Nanobody variants against dynein light chain

The binder covered a mostly helical surface of dynein light chain, a small subunit of the dynein motor complex. This patch took in neighboring helices and an adjoining loop, and was rich in glutamine and threonine. Both the structures and the changes in binding described here came from computer prediction, not from measurement.

Target sequence: MNSESKPILKASDISDKLREEIFQITQQAISSNELERDMASTIKKQLDTQFGPTWHVIVGKNFGSYVTHEKGYFLYFYIGPLAFLVFKTA

Starting nanobody sequence: EVQLVESGGGLVQPGGSLRLSCAASGFTFSDYPMAWFRQAPGKEREGVSGILTLIGKTYYADSVKGRFTISSDNAKNTVYLQMNSLRPEDTAVYYCARLKAIYEGELDPENADYWGKGTLVTVSS

The predicted pose of the binder on its target:
Amino acid sequence: MNSESKPILKASDISDKLREEIFQITQQAISSNELERDMASTIKKQLDTQFGPTWHVIVGKNFGSYVTHEKGYFLYFYIGPLAFLVFKTA
Amino acid sequence: EVQLVESGGGLVQPGGSLRLSCAASGFTFSDYPMAWFRQAPGKEREGVSGILTLIGKTYYADSVKGRFTISSDNAKNTVYLQMNSLRPEDTAVYYCARLKAIYEGELDPENADYWGKGTLVTVSS
Repeated sequence: MNSESKPILKASDISDKLREEIFQITQQAISSNELERDMASTIKKQLDTQFGPTWHVIVGKNFGSYVTHEKGYFLYFYIGPLAFLVFKTA
Repeated sequence: EVQLVESGGGLVQPGGSLRLSCAASGFTFSDYPMAWFRQAPGKEREGVSGILTLIGKTYYADSVKGRFTISSDNAKNTVYLQMNSLRPEDTAVYYCARLKAIYEGELDPENADYWGKGTLVTVSS
């Protein structure tokens, strides 16, 4: 996994500023962790700490998803072979 | 058990420099923001600087911007505060803290869940 790979946006409902912050957090989580589970945990904890609870993060190569999220707090993107689903609820 | 151990305080002349260190243990360092607070005699404890240890983003109180630099060495679980151009009004006990949160850069003592014992910095001729 190359943490310098450019994120590829697939779907979003999010401000440009928050999107770029999530990309930065995600790139660091990739560089710090080998397991997808640990990447998800790292991203979620940082987002809760910086922006308030409650964030949810799913990391994987192939998955379907259908979630309800707070308006303005949804981001789905790839870095390399990994998909990242990041969203906030109440 | 969470431990935060400050060092590097001392007596320094106005215009001088000091570097504080805070060695942390007992938790996953990159999971938590870290901060320096200070308390002068007769004053409330106030935020000085904070860092998001995961991504290296830093925050400063207006009174120290341009003079103080916070940094971390995540391999050593250590936070530093480089204090330059020191003034008598910087005299205080400086505390290292682990924060639960750092919303929009606010360094709120109520968000600290662990504190070090403090290190005294005295700026005097």

Residues were numbered sequentially along each chain, without an antibody numbering scheme. The starting nanobody, which served as the first working design, touched the target with all three binding loops: CDR1 (Asp31, Pro33), CDR2 (Leu52, Leu54, Ile55, Lys57) and CDR3 (Ile102, Tyr103). Every mutation was made in the binder.

1. With leucine 54 to lysine and isoleucine 55 to threonine, the binder was predicted to bind far less avidly than the working design. Leu54 had rested against the target's Gln28, Thr42 and Gln46, and Ile55 against Gln24 and Ile25. The variant could not be placed reliably. Trading two nonpolar side chains for a charged and a polar one probably weakened this patch, though their separate effects were unknown.

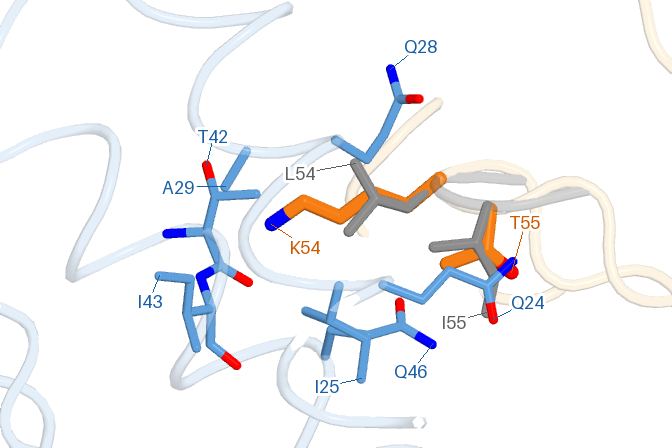
Leucine 54 to lysine and isoleucine 55 to threonine, overlaid on the earlier pose near target Ile25, Gln28 and Gln46, with old side chains gray, new ones orange and target residues blue. In every panel, a dashed line is a polar contact in that particular model; the text counts only contacts that most of the models share.

2. The complex carrying aspartate 31 to asparagine was modelled as much looser than the working design. Asp31 had formed a salt bridge with the target's Lys45, and no dependable pose emerged without it. Asparagine is nearly the same shape but neutral, which suggested that the charge mattered.

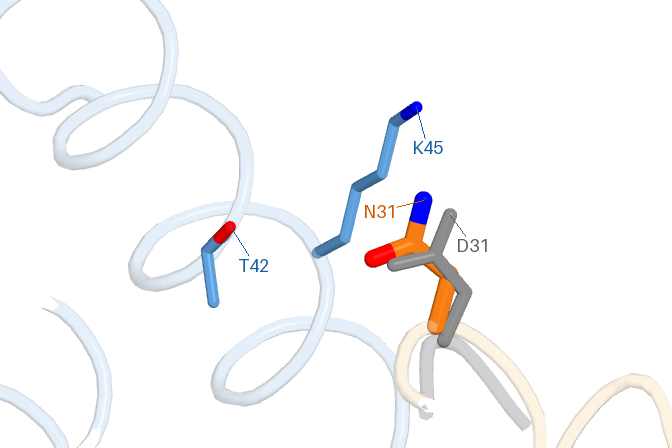
Aspartate 31 to asparagine, with target Thr42 and Lys45.

3. As a result of leucine 52 to isoleucine, predicted affinity fell sharply. Leu52 had lain against the target's Gln50, whereas the variant had no well-defined placement. Isoleucine branches closer to the backbone, which may have fitted poorly in the loop as it then stood.

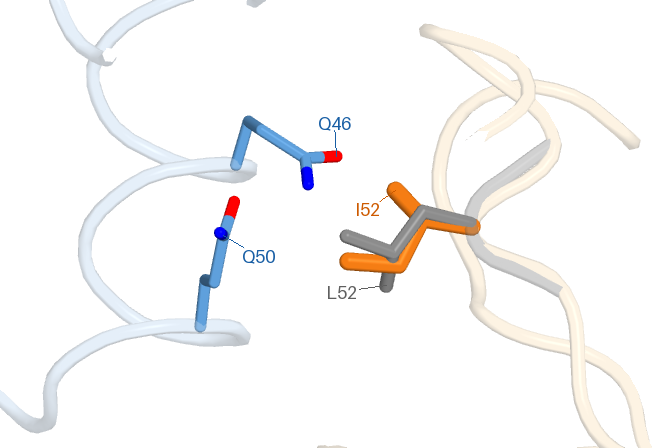
Leucine 52 to isoleucine, overlaid on the earlier pose beside target Gln46 and Gln50.

4. Isoleucine 55 to leucine was computed to be favorable for binding, and the variant became the working design. Residue 55 left the target's Gln24 and Ile25 for Gln28, Thr42 and Gln46, and made a backbone hydrogen bond to Gln28. The binder's Leu54 gave up Gln28 and reached Lys45, while its Ala101 gained a contact with Thr49 and its Pro33 lost one. Moving the branch point outward apparently let CDR2 settle differently between the helices.

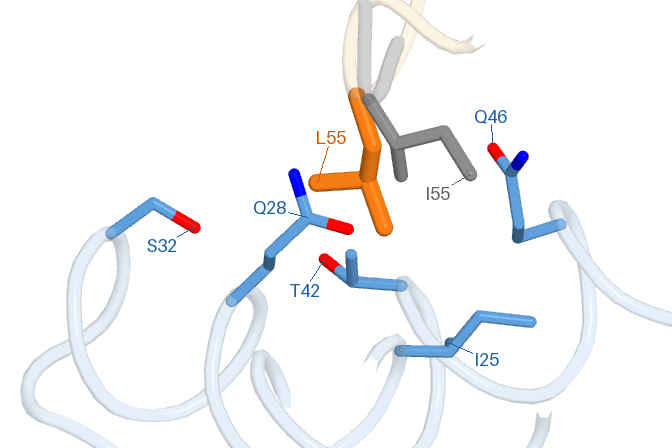
Isoleucine 55 to leucine, with the old binder overlaid on the new pose near target Gln28, Thr42 and Gln46.

5. A binder with leucine 52 to isoleucine and leucine 54 to tyrosine was expected to bind far less avidly than the working design. Leu52 had by now been touching the target's Gln46 and Gln50, and Leu54 its Thr42, Lys45 and Gln46. No trustworthy pose was found. The tyrosine ring may have been too bulky, but this variant could not separate the two mutations.

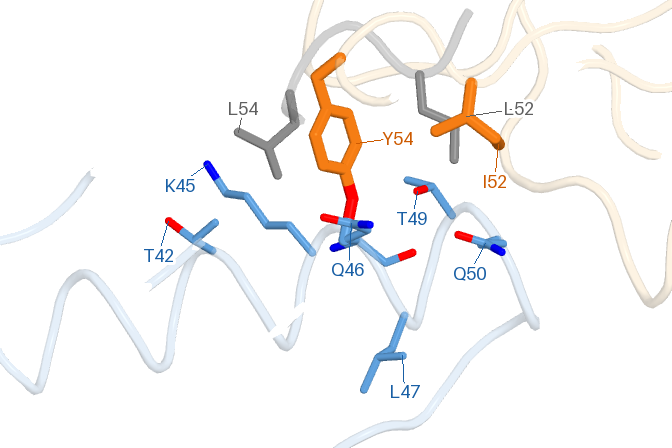
Leucine 52 to isoleucine and leucine 54 to tyrosine, with target Thr42, Lys45, Gln46 and Gln50.

6. With leucine 55 to phenylalanine and tyrosine 103 to arginine, the predicted complex was much less tight than the working design. Leu55 had held its place by the target's Gln28, and Tyr103 had covered Thr49, Phe51 and Gly52. The variant's position was uncertain. Either a rigid ring between the helices or a charge against the uncharged Phe51 patch could have been responsible.

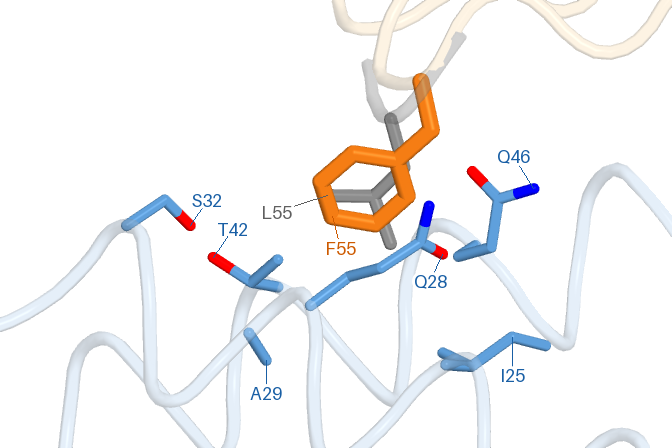
Leucine 55 to phenylalanine, with target Gln28, Thr42 and Gln46.

7. After tyrosine 103 to methionine, computed affinity held about level, and the working design was unchanged. Met103 kept the target's Phe51 and Gly52 but lost Thr49, which the binder's Pro33 touched again. A flexible nonpolar chain seemed able to stand in for the ring.

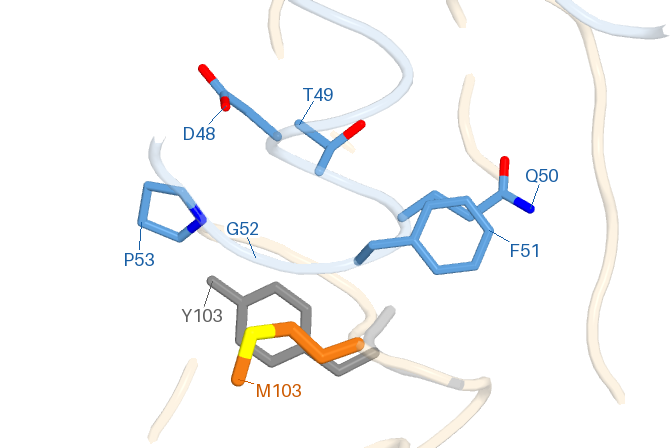
Tyrosine 103 to methionine, with target Thr49, Phe51 and Gly52.

8. Aspartate 31 to glutamate together with lysine 100 to asparagine was predicted to be strongly unfavorable for binding. Asp31 had paired with the target's Lys45, while Lys100 had only grazed Thr49. The variant could not be positioned with confidence. Glutamate kept the charge, so its extra length, the loss of the lysine, or both may have been the cause.

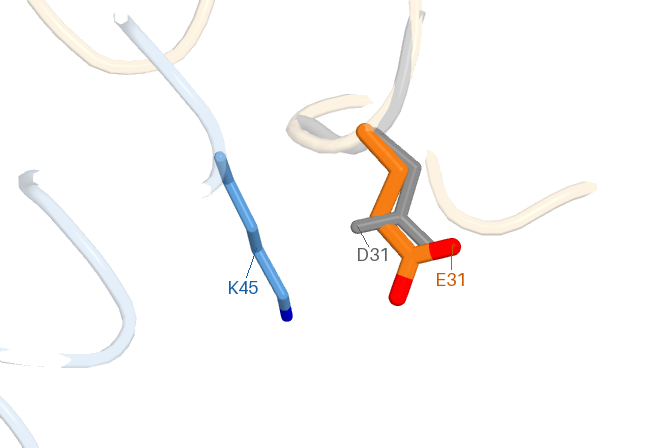
Aspartate 31 to glutamate, overlaid on the earlier pose beside target Lys45.

9. The binder with lysine 57 to arginine and tyrosine 103 to phenylalanine was expected to bind less avidly than the working design. Lys57 had been only marginally in touch with the target's Gln46 and Gln50, whereas Arg57 formed a salt bridge with Glu21. Phe103 kept Phe51 and Gly52 but lost Thr49, which the binder's Pro33 picked up. Methionine had made the same trade without penalty, so the contacts did not explain the decline.

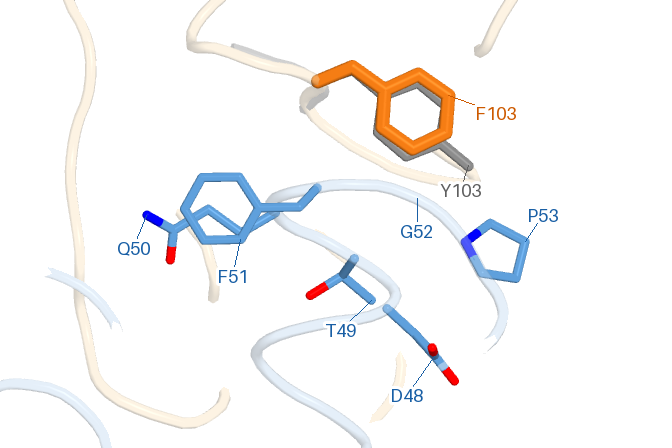
Tyrosine 103 to phenylalanine, with target Thr49, Phe51 and Gly52.

10. The complex with leucine 54 to phenylalanine and leucine 55 to phenylalanine was modelled as far weaker than the working design. The two leucines had shared the target's Thr42 and Gln46, and no reliable pose remained once they were replaced. Two adjacent rings probably demanded more room than the helices offered.

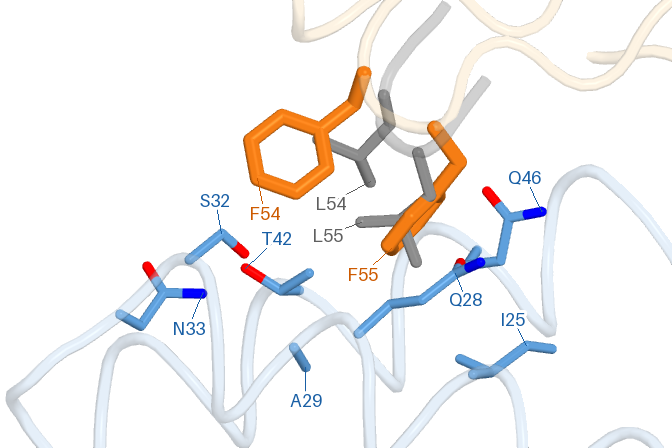
Leucines 54 and 55 to phenylalanine, with target Ile25, Gln28, Thr42 and Gln46.

11. As a result of aspartate 31 to glutamine, predicted affinity decreased. The salt bridge with the target's Lys45 gave way to a glancing contact, although the binder's Pro33 regained Thr49. As with asparagine, a neutral amide appeared to be a poor substitute for the carboxylate.

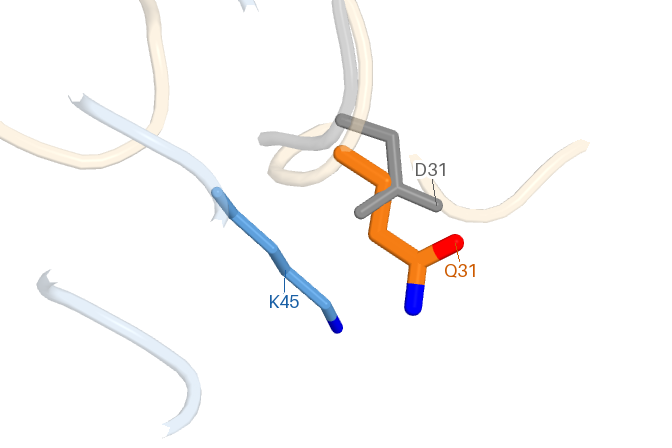
Aspartate 31 to glutamine, with target Lys45.

12. Leucine 54 to phenylalanine, on its own, was computed to be unfavorable for binding. The ring kept the target's Thr42 and Gln46, left Lys45, and reached Ile25, Gln28 and Ala29. The binder's Ser30 gained a backbone hydrogen bond to Gln46, and its Pro33 touched Thr49. However, Leu55 shifted to Gln24, losing Thr42, Gln46 and its hydrogen bond to Gln28. The larger residue seemed to have won its contacts by displacing its neighbor.

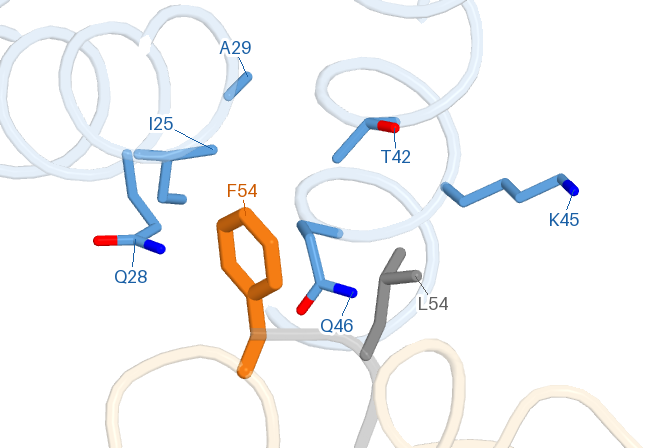
Leucine 54 to phenylalanine, with target Ile25, Gln28, Ala29, Thr42 and Gln46.

13. With aspartate 31 to tyrosine, the binder was predicted to bind much less avidly than the working design. A large neutral ring could not form the salt bridge with the target's Lys45, and the variant lacked a credible pose. Lost charge and added bulk may both have contributed.

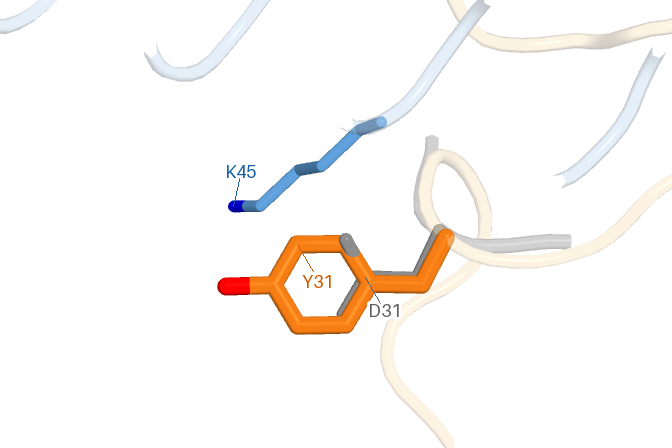
Aspartate 31 to tyrosine, with target Lys45.

14. The complex carrying lysine 100 to alanine was modelled as far less tight than the working design. Both side chains merely brushed the target's Thr49, so direct contact did not explain the drop. Elsewhere, the binder's Leu55 lost Thr42 and its hydrogen bond to Gln28, and Leu54 lost Lys45. New contacts from Asp31 to Lys45 and from Tyr103 to Gln50 did not compensate. Lys100 may have helped to hold the binder's loops in position.

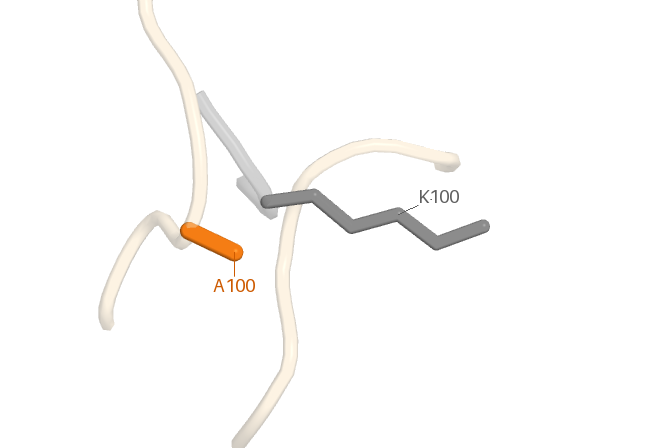
Lysine 100 to alanine, with no target residue close enough to be drawn.

15. When leucine 52 to isoleucine was tried alone again, predicted affinity increased, and the variant became the working design. Residue 52 exchanged the target's Gln46 for Thr49 while keeping Gln50, and the binder's Pro33 also met Thr49. The same mutation had fared very badly in variant 3, before Leu55 was present, so its value apparently depended on how CDR2 was seated. The result also pointed to Tyr54 as the likelier problem in variant 5.

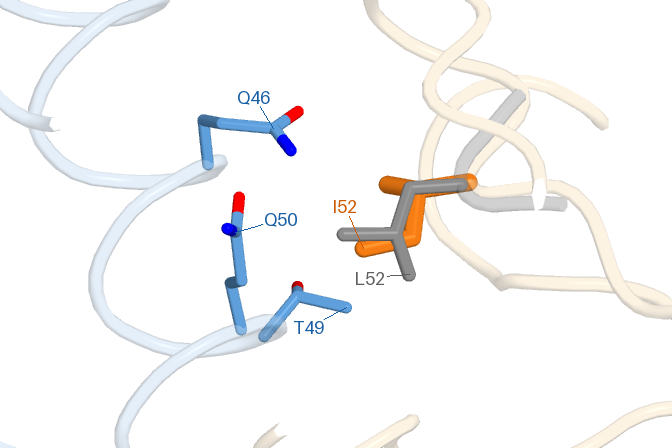
Leucine 52 to isoleucine, with target Gln46, Thr49 and Gln50.

16. Alanine 101 to tyrosine was predicted to be highly unfavorable for binding. Ala101 had sat just within reach of the target's Thr49, and the variant could not be placed reliably. The light contact probably did not mean there was space for a ring, particularly as the binder's neighboring Ile102 had a backbone hydrogen bond with Thr49.

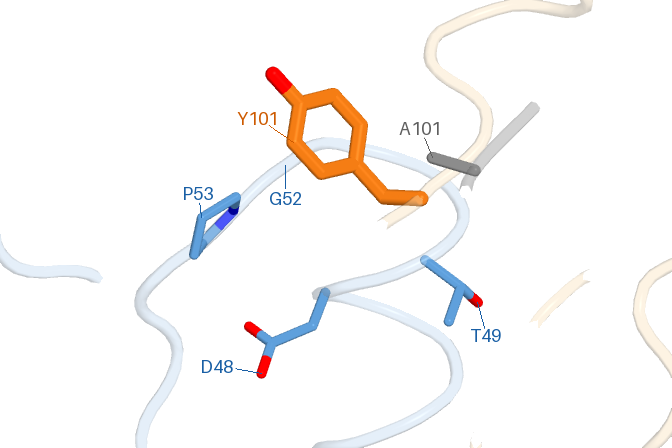
Alanine 101 to tyrosine, with target Asp48, Thr49, Gly52 and Pro53.

17. With aspartate 31 to glutamine, now in the Ile52 background, the binder was expected to bind far less avidly than the working design. Asp31 had only skimmed the target's Lys45 in this design, yet the variant had no convincing pose. The contacts did not account for so large a loss, although longer-range attraction between the charges might have mattered.

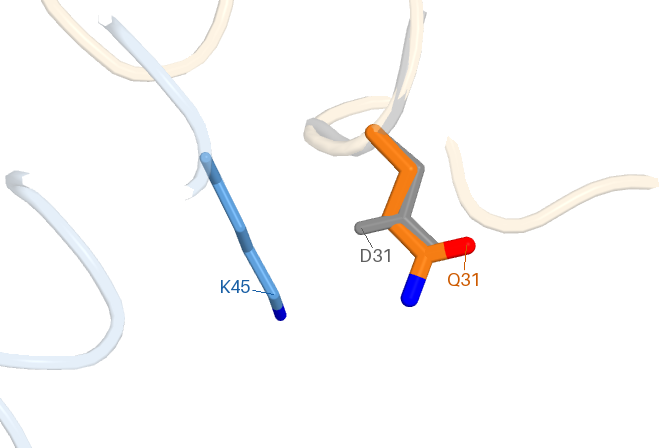
Aspartate 31 to glutamine, overlaid on the earlier pose beside target Lys45.

18. The complex with leucine 55 to valine was computed to be much looser than the working design. Leu55 had spanned the target's Gln28, Thr42 and Gln46, and the variant's placement was doubtful. Valine is shorter and, like the original isoleucine, branches next to the backbone, so it probably could not fill the same site.

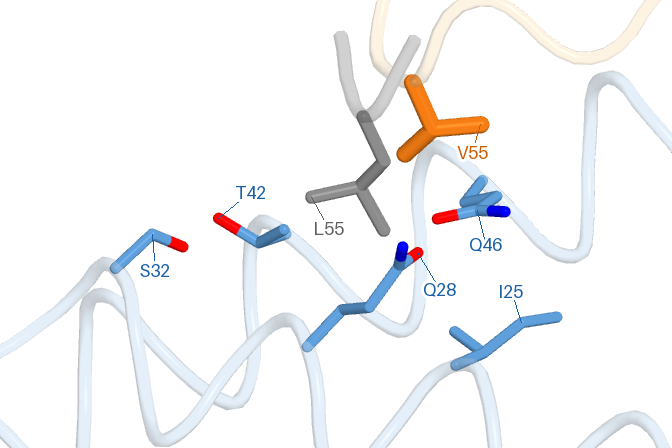
Leucine 55 to valine, with target Gln28, Thr42 and Gln46.

19. As a result of tyrosine 103 to isoleucine and glutamate 104 to tyrosine, predicted affinity rose, and the variant became the working design. Ile103 kept the target's Phe51 and Gly52 but gave up Thr49. Tyr104 retained the backbone-to-backbone hydrogen bond that Glu104 had made with Gln50, and added a contact with Phe51. The pair plausibly gave Phe51 better nonpolar cover, but neither mutation was tested alone.

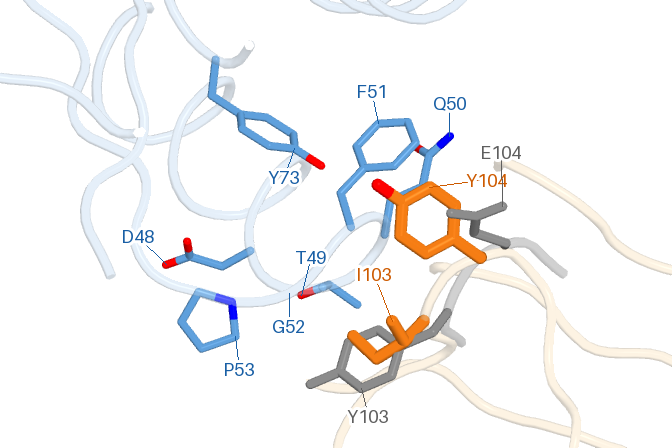
Tyrosine 103 to isoleucine and glutamate 104 to tyrosine, with target Gln50, Phe51, Gly52 and Tyr73.

Variant 19 was the best design overall, with a confidently modelled interface and far better predicted binding than the start. It carried Ile52, Leu55, Ile103 and Tyr104.

Final nanobody sequence: EVQLVESGGGLVQPGGSLRLSCAASGFTFSDYPMAWFRQAPGKEREGVSGIITLLGKTYYADSVKGRFTISSDNAKNTVYLQMNSLRPEDTAVYYCARLKAIIYGELDPENADYWGKGTLVTVSS

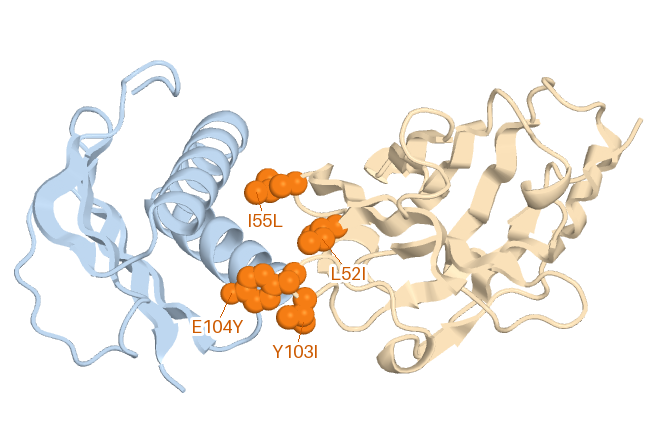
The final complex, with the target pale blue, the binder pale orange and the side chains that differ from the start as orange spheres.

On this target, the predictions favored medium-sized aliphatic side chains in CDR2, even against largely polar helices. Leucines at binder positions 54 and 55 covered the target's Gln28, Thr42, Lys45 and Gln46, and isoleucine at 52 suited Thr49 and Gln50 once Leu55 was present. The binder's Pro33 and small Ala101 flanked Thr49, while the backbones of residues 102 and 104 hydrogen-bonded to Thr49 and Gln50. The target's Phe51 was best served by a nonpolar residue at 103 paired with tyrosine at 104.

The predictions also favored keeping the binder's Asp31 and Lys100, although neither was a prominent contact in the final complex. They argued against rings at 54 and 101, probably also at 55, against isoleucine or valine at 55, and against making 54 and 55 polar together.